The target is a bacterial NAD(P)-binding domain-containing protein.

Target sequence: MKIAVVAANGKAGKLITNEAVKRDYDVTAIVRHKNQTEASQVLQKDLYDLTAQDLKNFDIVVDAFGVWDPADMGLHESSLMHLADCLSATNTQLFVVGGGW

Starting nanobody, numbered sequentially along the chain: QVQLVESGGGLAKPGGSLRLSCVATGTISFILLLGWYRQAPGKDRELVAEIFGFGTLNYADSVKGRFTISRDDAKNAVYLQMSDLKSEDTAVYYCNILSLAYIDGEDYLFDYWGQGTRVTVSS

Computed backbone of the complex, before any changes:
Amino acid sequence: MKIAVVAANGKAGKLITNEAVKRDYDVTAIVRHKNQTEASQVLQKDLYDLTAQDLKNFDIVVDAFGVWDPADMGLHESSLMHLADCLSATNTQLFVVGGGW
Amino acid sequence: QVQLVESGGGLAKPGGSLRLSCVATGTISFILLLGWYRQAPGKDRELVAEIFGFGTLNYADSVKGRFTISRDDAKNAVYLQMSDLKSEDTAVYYCNILSLAYIDGEDYLFDYWGQGTRVTVSS
Repeated sequence: MKIAVVAANGKAGKLITNEAVKRDYDVTAIVRHKNQTEASQVLQKDLYDLTAQDLKNFDIVVDAFGVWDPADMGLHESSLMHLADCLSATNTQLFVVGGGW
Repeated sequence: QVQLVESGGGLAKPGGSLRLSCVATGTISFILLLGWYRQAPGKDRELVAEIFGFGTLNYADSVKGRFTISRDDAKNAVYLQMSDLKSEDTAVYYCNILSLAYIDGEDYLFDYWGQGTRVTVSS
């Protein structure tokens, strides 16, 4: 199970990434700057520069960009659209944080 | 306060079937993972089956083709249908839900576990 976390240095991104490491998943942190997570595999790249080639080998891509902050909601929508475009012709699942009980 | 309540365990014969249920009480914010783990006496807890977010399924190799995980969001439940049971399936089975919550400006992970339901497969 190969997991990529986009915006892994964010508040939610760090939590998700570090828990995935704790559970022994094969996790890659995708970050703009120096990795601040416990993940040993890192892709340092701006989210909007990511391509289908960058993402094709992951089973799941988690978009943790702009989660919770009202000022970032428009950015979260546009980041989801970009990632969805990158993954549209692949078997990789885009994970959107949502759905509770 | 969230509680996970497992049920459906018991005694089965080899080749038999059981259906495990896990019902959540309380409110669970954004669900990241739903899963079943098991622990046989003297062994470490191991993953049996899990659902990632929007339905990517993962099974331990030892149960592929025999077990099926599913969820019912209307009932706040996750299930494990076990078929073609073997003696090595004997264990306590635990329900696990991992959630992400945003509370008072901060993000939190909550890792919920049930008390377990015992499955015994014997001839």

All structures and binding outcomes described here were computed, not measured.

The first mutant paired E50H with F54I, both in CDR2, and was predicted to weaken binding. His50 kept the packing and hydrogen bond that Glu50 had made with target Tyr25. Phe54 had rested against Val96 on a target strand, whereas Ile54 found no lasting partner, which may have been the cost.

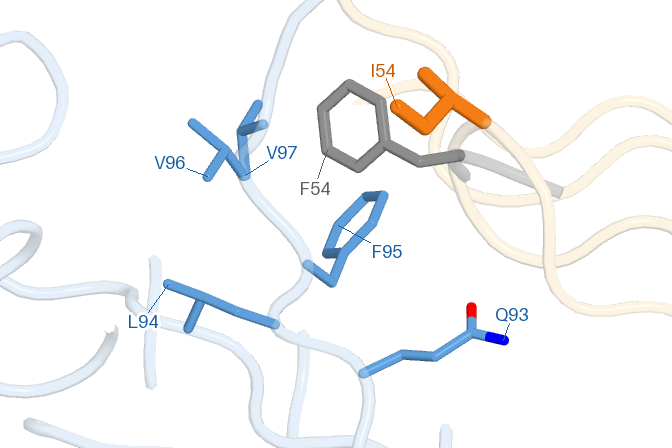
F54I near target Gln93, Leu94, Phe95, Val96 and Val97, with the old side chain gray, the new one orange and target residues blue. Each close-up shows one of several predicted models, with close polar atoms joined by dashes; a bond that most other predictions lack is treated as absent in the text.

With I97Y and D107N in CDR3, predicted binding was essentially unchanged. Like Asp107, Asn107 touched target Ala12 and hydrogen-bonded to target Trp68, so these contacts did not seem to need a negative charge. Tyr97 lost the contact Ile97 had made with target Trp101, and binder Ala24 and Ile28 also let go of that residue, at little apparent cost.

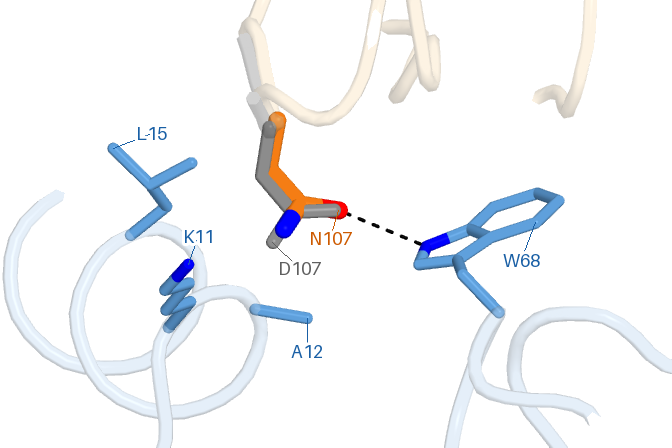
D107N beside target Lys11, Ala12, Leu15 and Trp68.

F30Y in CDR1 and G105S in CDR3 were together predicted to be harmless. Tyr30 lay against the same target loop residues as Phe30, namely Trp68, Val97 and Gly98, its hydroxyl adding no new contact. Ser105, like the glycine, only grazed target Lys11.

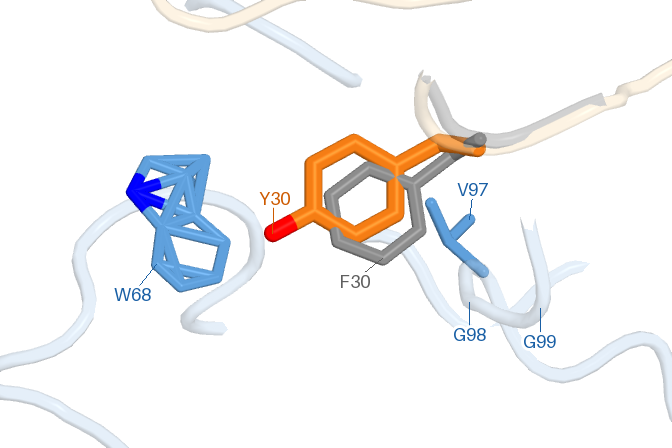
F30Y beside target Trp68, Val97, Gly98 and Gly99.

The mutant carrying E50Y and the CDR3 change L109F underperformed badly in silico. No reliable bound arrangement emerged, so its contacts could not be read. Glu50 had hydrogen-bonded to target Tyr25, and Leu109 had fitted against Leu15 and Glu19 on a target helix. Larger rings may have crowded either site.

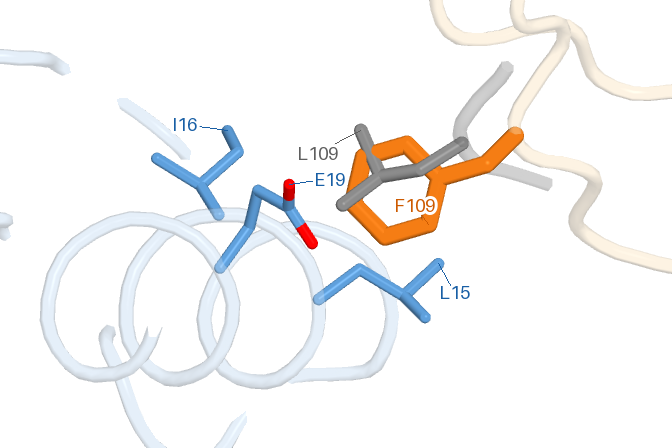
L109F near target Leu15, Ile16 and Glu19.

Combining G53H in CDR2 with D111Y in CDR3 sharply reduced predicted binding. Again the nanobody could not be placed with confidence. Asp111 had formed a salt bridge with target Arg23, despite the like charge of target Glu19 nearby, and tyrosine cannot replace that pairing. Gly53 had only skimmed target Phe95, but histidine may also have been too bulky there.

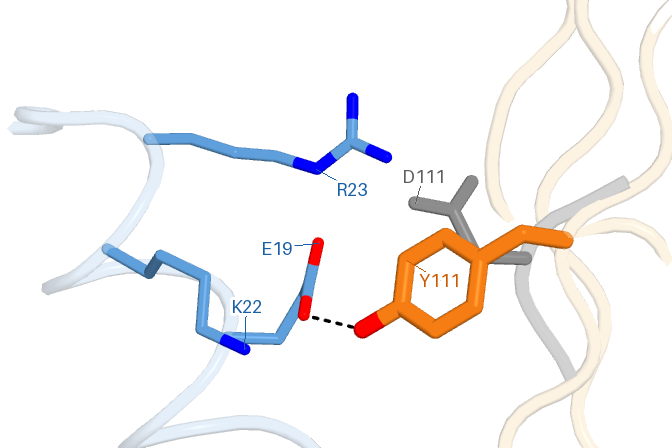
D111Y near target Glu19, Lys22 and Arg23.

The CDR1 changes F30W and L33F were predicted to be harmful as a pair. Trp30 kept the contacts of Phe30 and extended to target Gly99. Leu33 had touched both Arg23 and Tyr25 of the target, but Phe33 reached only Arg23. The rigid ring may have fitted less well than leucine.

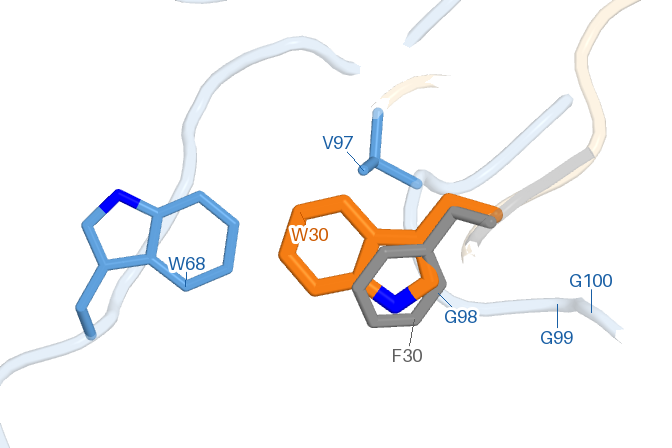
F30W beside target Trp68, Val97, Gly98, Gly99 and Gly100.

Predicted binding fell steeply with I97E and L98Q in CDR3. The modelled complex was too uncertain to interpret. Ile97 had leaned on target Trp101, and Leu98 on target Glu19 and Arg23, whose side chains offer nonpolar stems beneath their charged tips. Since I97Y had shed the Trp101 contact harmlessly, the new charge or the loss of Leu98 seemed a likelier cause.

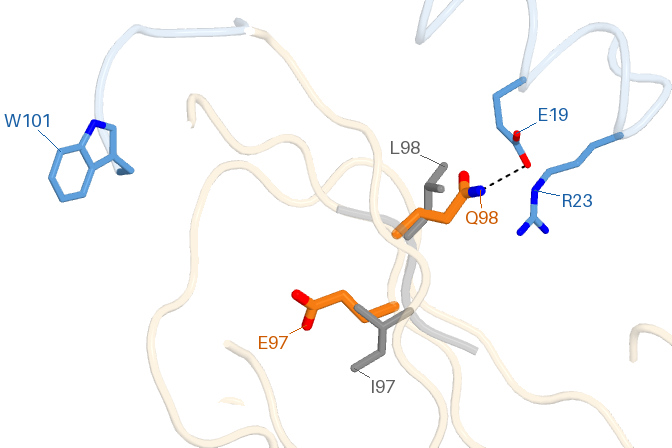
L98Q and I97E near target Glu19, Arg23 and Trp101.

E50Y returned alongside I97W, and this mutant underperformed in silico. Tyr50 packed against target Met1 and Tyr25 but lacked the hydrogen bond of Glu50. Trp97 lost target Trp101, as did binder Ala24 and Ile28, while binder Phe30 and Phe52 picked up target Phe95 and Val62, respectively. The same Trp101 losses had been tolerated with I97Y, which made the missing hydrogen bond a plausible explanation.

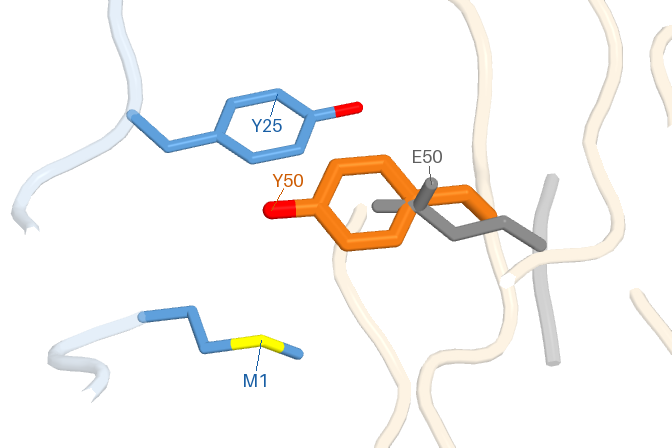
E50Y beside target Met1 and Tyr25.

Next came L57P in CDR2 with D107Y, and predicted binding was improved. Asp107 had touched target Ala12 and hydrogen-bonded to target Trp68. Tyr107 spanned helix and loop, packing against target Lys11, Ala12, Val67 and Trp68 and hydrogen-bonding to the Val67 backbone. A large ring with a polar tip seemed to suit this spot. Neither residue at position 57 made steady contact, though proline could have helped by stiffening the binder. Elsewhere, Phe30 gained target Phe95 and Val96 and Glu50 gained a salt bridge to target Arg23, while some other packing was lost. This mutant became the best design so far, and both changes were kept.

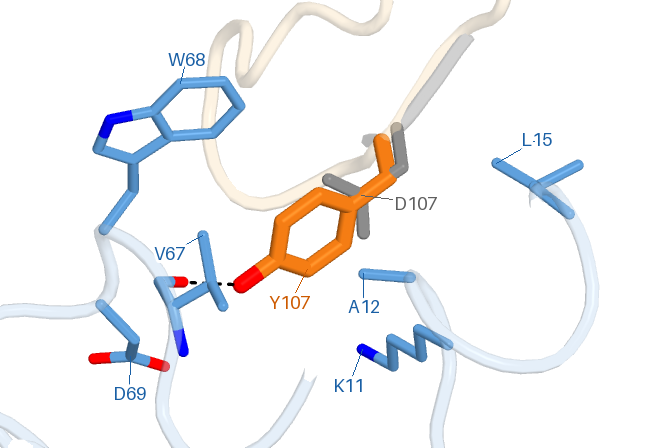
D107Y among target Lys11, Ala12, Leu15, Val67, Trp68 and Asp69.

Adding F52Y in CDR2 and N96Q in CDR3 was predicted to weaken binding. Phe52 had sat among target Ile3, Tyr25, Val62 and Phe95, and Tyr52 traded Val62 for Met1. A hydroxyl may be unwelcome in so nonpolar a patch. Gln96, like Asn96 in the best design so far, only brushed target Arg23.

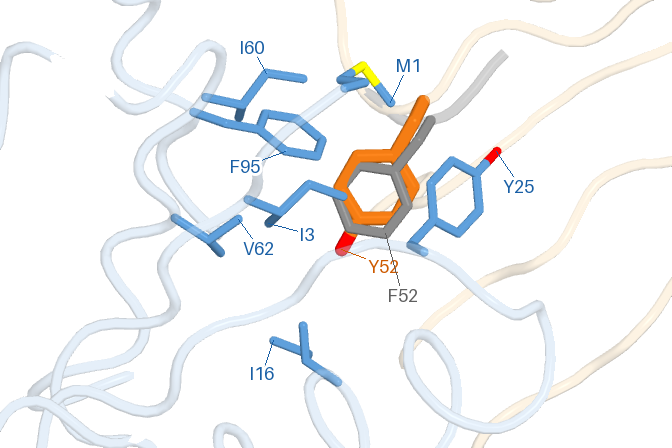
F52Y among target Met1, Ile3, Ile16, Tyr25, Ile60, Val62 and Phe95.

A mutant with Y102N and G105R, both in CDR3, underperformed the best design so far in silico. Tyr102 had covered target Trp68 and Asp69, but the smaller Asn102 reached only Trp68. Arg105 stayed marginal, bringing a positive charge near target Lys11. Binder Ile31 and Leu32 gained contacts, while Glu50 lost its salt bridge and Phe54 its backbone hydrogen bond to target Gln93. Either change could have been responsible.

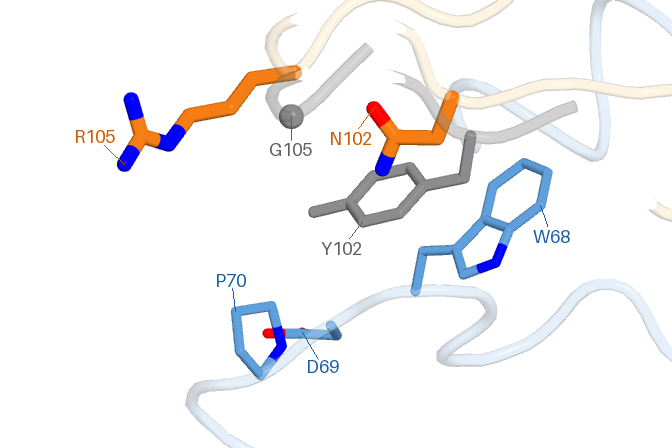
Y102N and G105R, shown with target Trp68, Asp69 and Pro70.

F54N and the CDR3 change A101G were together predicted to strengthen binding. Asn54 still packed on target Phe95, and a hydrogen bond to the backbone of target Leu94 replaced the one Phe54 had made to Gln93. An amide can pair with a strand's exposed backbone, which the isoleucine side chain tried earlier could not. Binder Gly101, like the alanine, hardly met target Trp68, although its flexibility may have contributed. Binder Leu32 gained target Phe95 and Val97, while Ala24 and Ile28 lost contacts with target Trp101. Both changes were carried forward in the new best design so far.

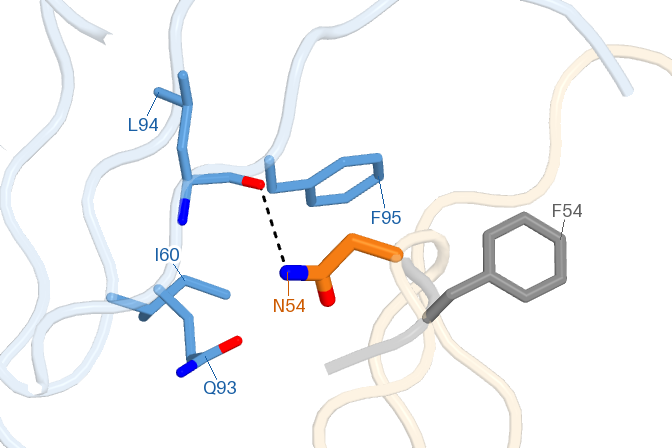
F54N near target Ile60, Gln93, Leu94 and Phe95, with the old binder laid onto the new pose.

I28L in CDR1 with L100P in CDR3 was predicted to be very harmful. Neither Ile28 nor Leu28 had a steady partner. Pro100 kept the leucine's contact with target Trp68 and added target Trp101, but binder Phe30, Leu32 and Thr56 lost target Trp68, Ile16 and Gln93, respectively. Proline restricts the backbone and may have reshaped the loop, disturbing packing farther away.

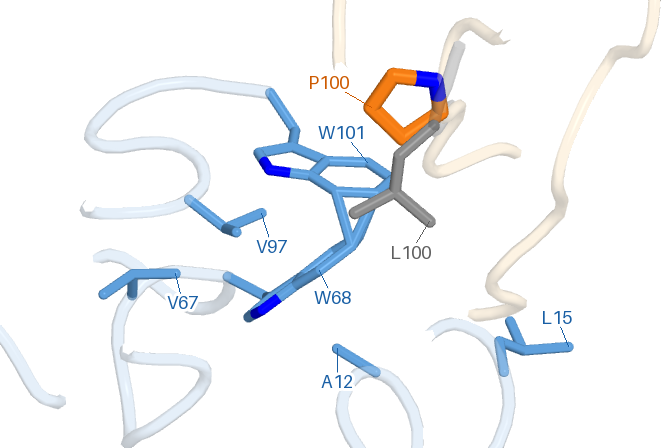
L100P among target Ala12, Leu15, Val67, Trp68, Val97 and Trp101.

When L32Y in CDR1 was combined with Y107F, predicted binding was greatly reduced. Lacking the hydroxyl, Phe107 lost both the hydrogen bond and the packing with target Val67. Tyr32 kept target Ile16 and Phe95 but lost Val97, and binder Phe30 and Phe52 also shed contacts. Renewed contacts with target Trp101 did not compensate. The result suggested that the hydroxyl mattered, though a poor fit of Tyr32 could also explain it.

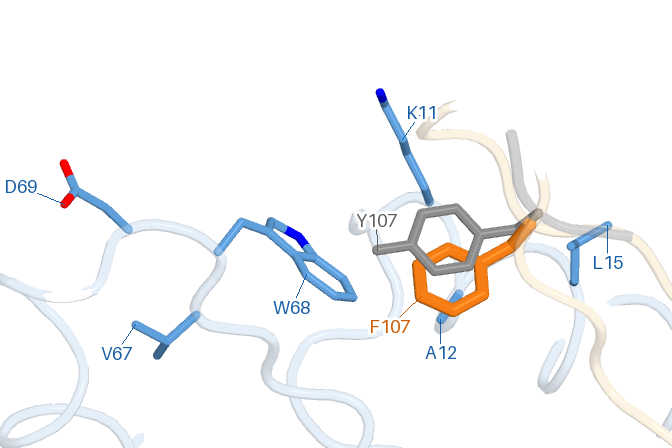
Y107F among target Lys11, Ala12, Leu15, Val67, Trp68 and Asp69.

The mutant with F52R and the CDR3 change Y108F underperformed by a wide margin in silico. It gave no trustworthy binding position. In the best design so far, Phe52 nestled among target Met1, Ile3, Tyr25 and Ile60, whereas Tyr108 scarcely reached target Leu15. Placing a charge in the nonpolar patch was the likelier problem.

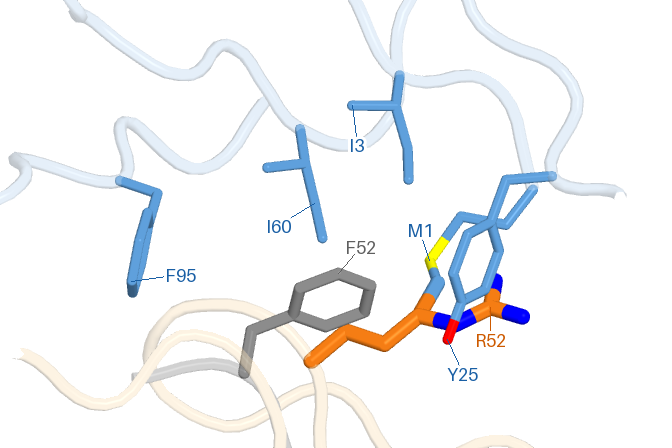
F52R near target Met1, Ile3, Tyr25, Ile60 and Phe95.

F52L with Y102F was predicted to weaken binding severely. Phe102 touched target Trp68 just as Tyr102 had. The smaller Leu52 kept target Met1 and Ile60 but lost Ile3 and Tyr25, suggesting that nonpolar character alone could not fill this site. Binder Phe30 and Leu32 also left target Phe95, and Asn54 lost its hydrogen bond, despite gains around target Gly99 and Trp101.

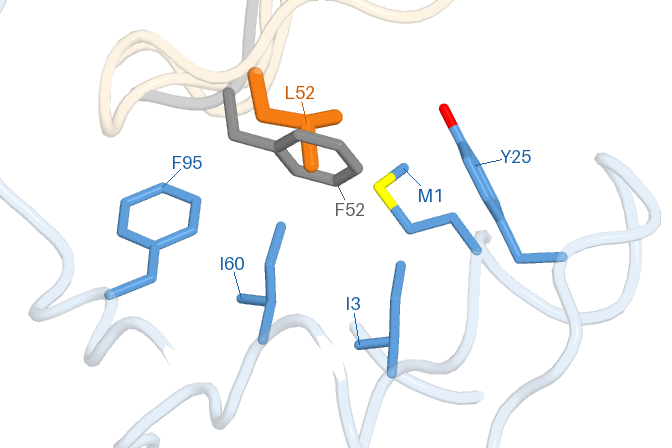
F52L among target Met1, Ile3, Tyr25, Ile60 and Phe95.

The best design overall carried F54N, L57P, A101G and D107Y. It far outperformed the starting nanobody in silico, and its interface was predicted with confidence.

Final sequence: QVQLVESGGGLAKPGGSLRLSCVATGTISFILLLGWYRQAPGKDRELVAEIFGNGTPNYADSVKGRFTISRDDAKNAVYLQMSDLKSEDTAVYYCNILSLGYIDGEYYLFDYWGQGTRVTVSS

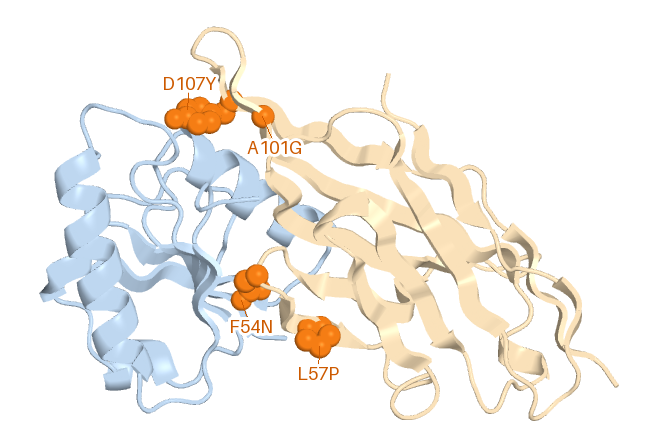
The whole final complex, with the target pale blue, the binder pale orange and side chains that differ from the start as orange spheres.

Because changes came in pairs, what this target wants at any one position remains an inference. The predictions favored nonpolar packing with well-placed hydrogen bonds. Binder Phe52 filled the patch formed by target Met1, Ile3, Tyr25 and Ile60, while Phe30 and Leu32 covered target Phe95 and Val97. Position 107 favored tyrosine, with a ring to span target Ala12 and Trp68 and a hydroxyl to reach the Val67 backbone. Position 54 favored a small amide beside the target Leu94 backbone. Binder Leu100 and Tyr102 covered target Trp68, and Leu98 and Leu109 lay along the target helix. Polar anchors came from binder Glu50 at target Tyr25 and from Asn96 and Asp111 at target Arg23.

The predictions argued against tyrosine, arginine or leucine at binder position 52, proline at 100, polar replacements at 97 and 98 together, and bulky rings at 32, 50, 109 or 111. They also gave little reason to pursue target Trp101, since the best design made no steady contact with it and mutants that regained contact were predicted to bind more weakly.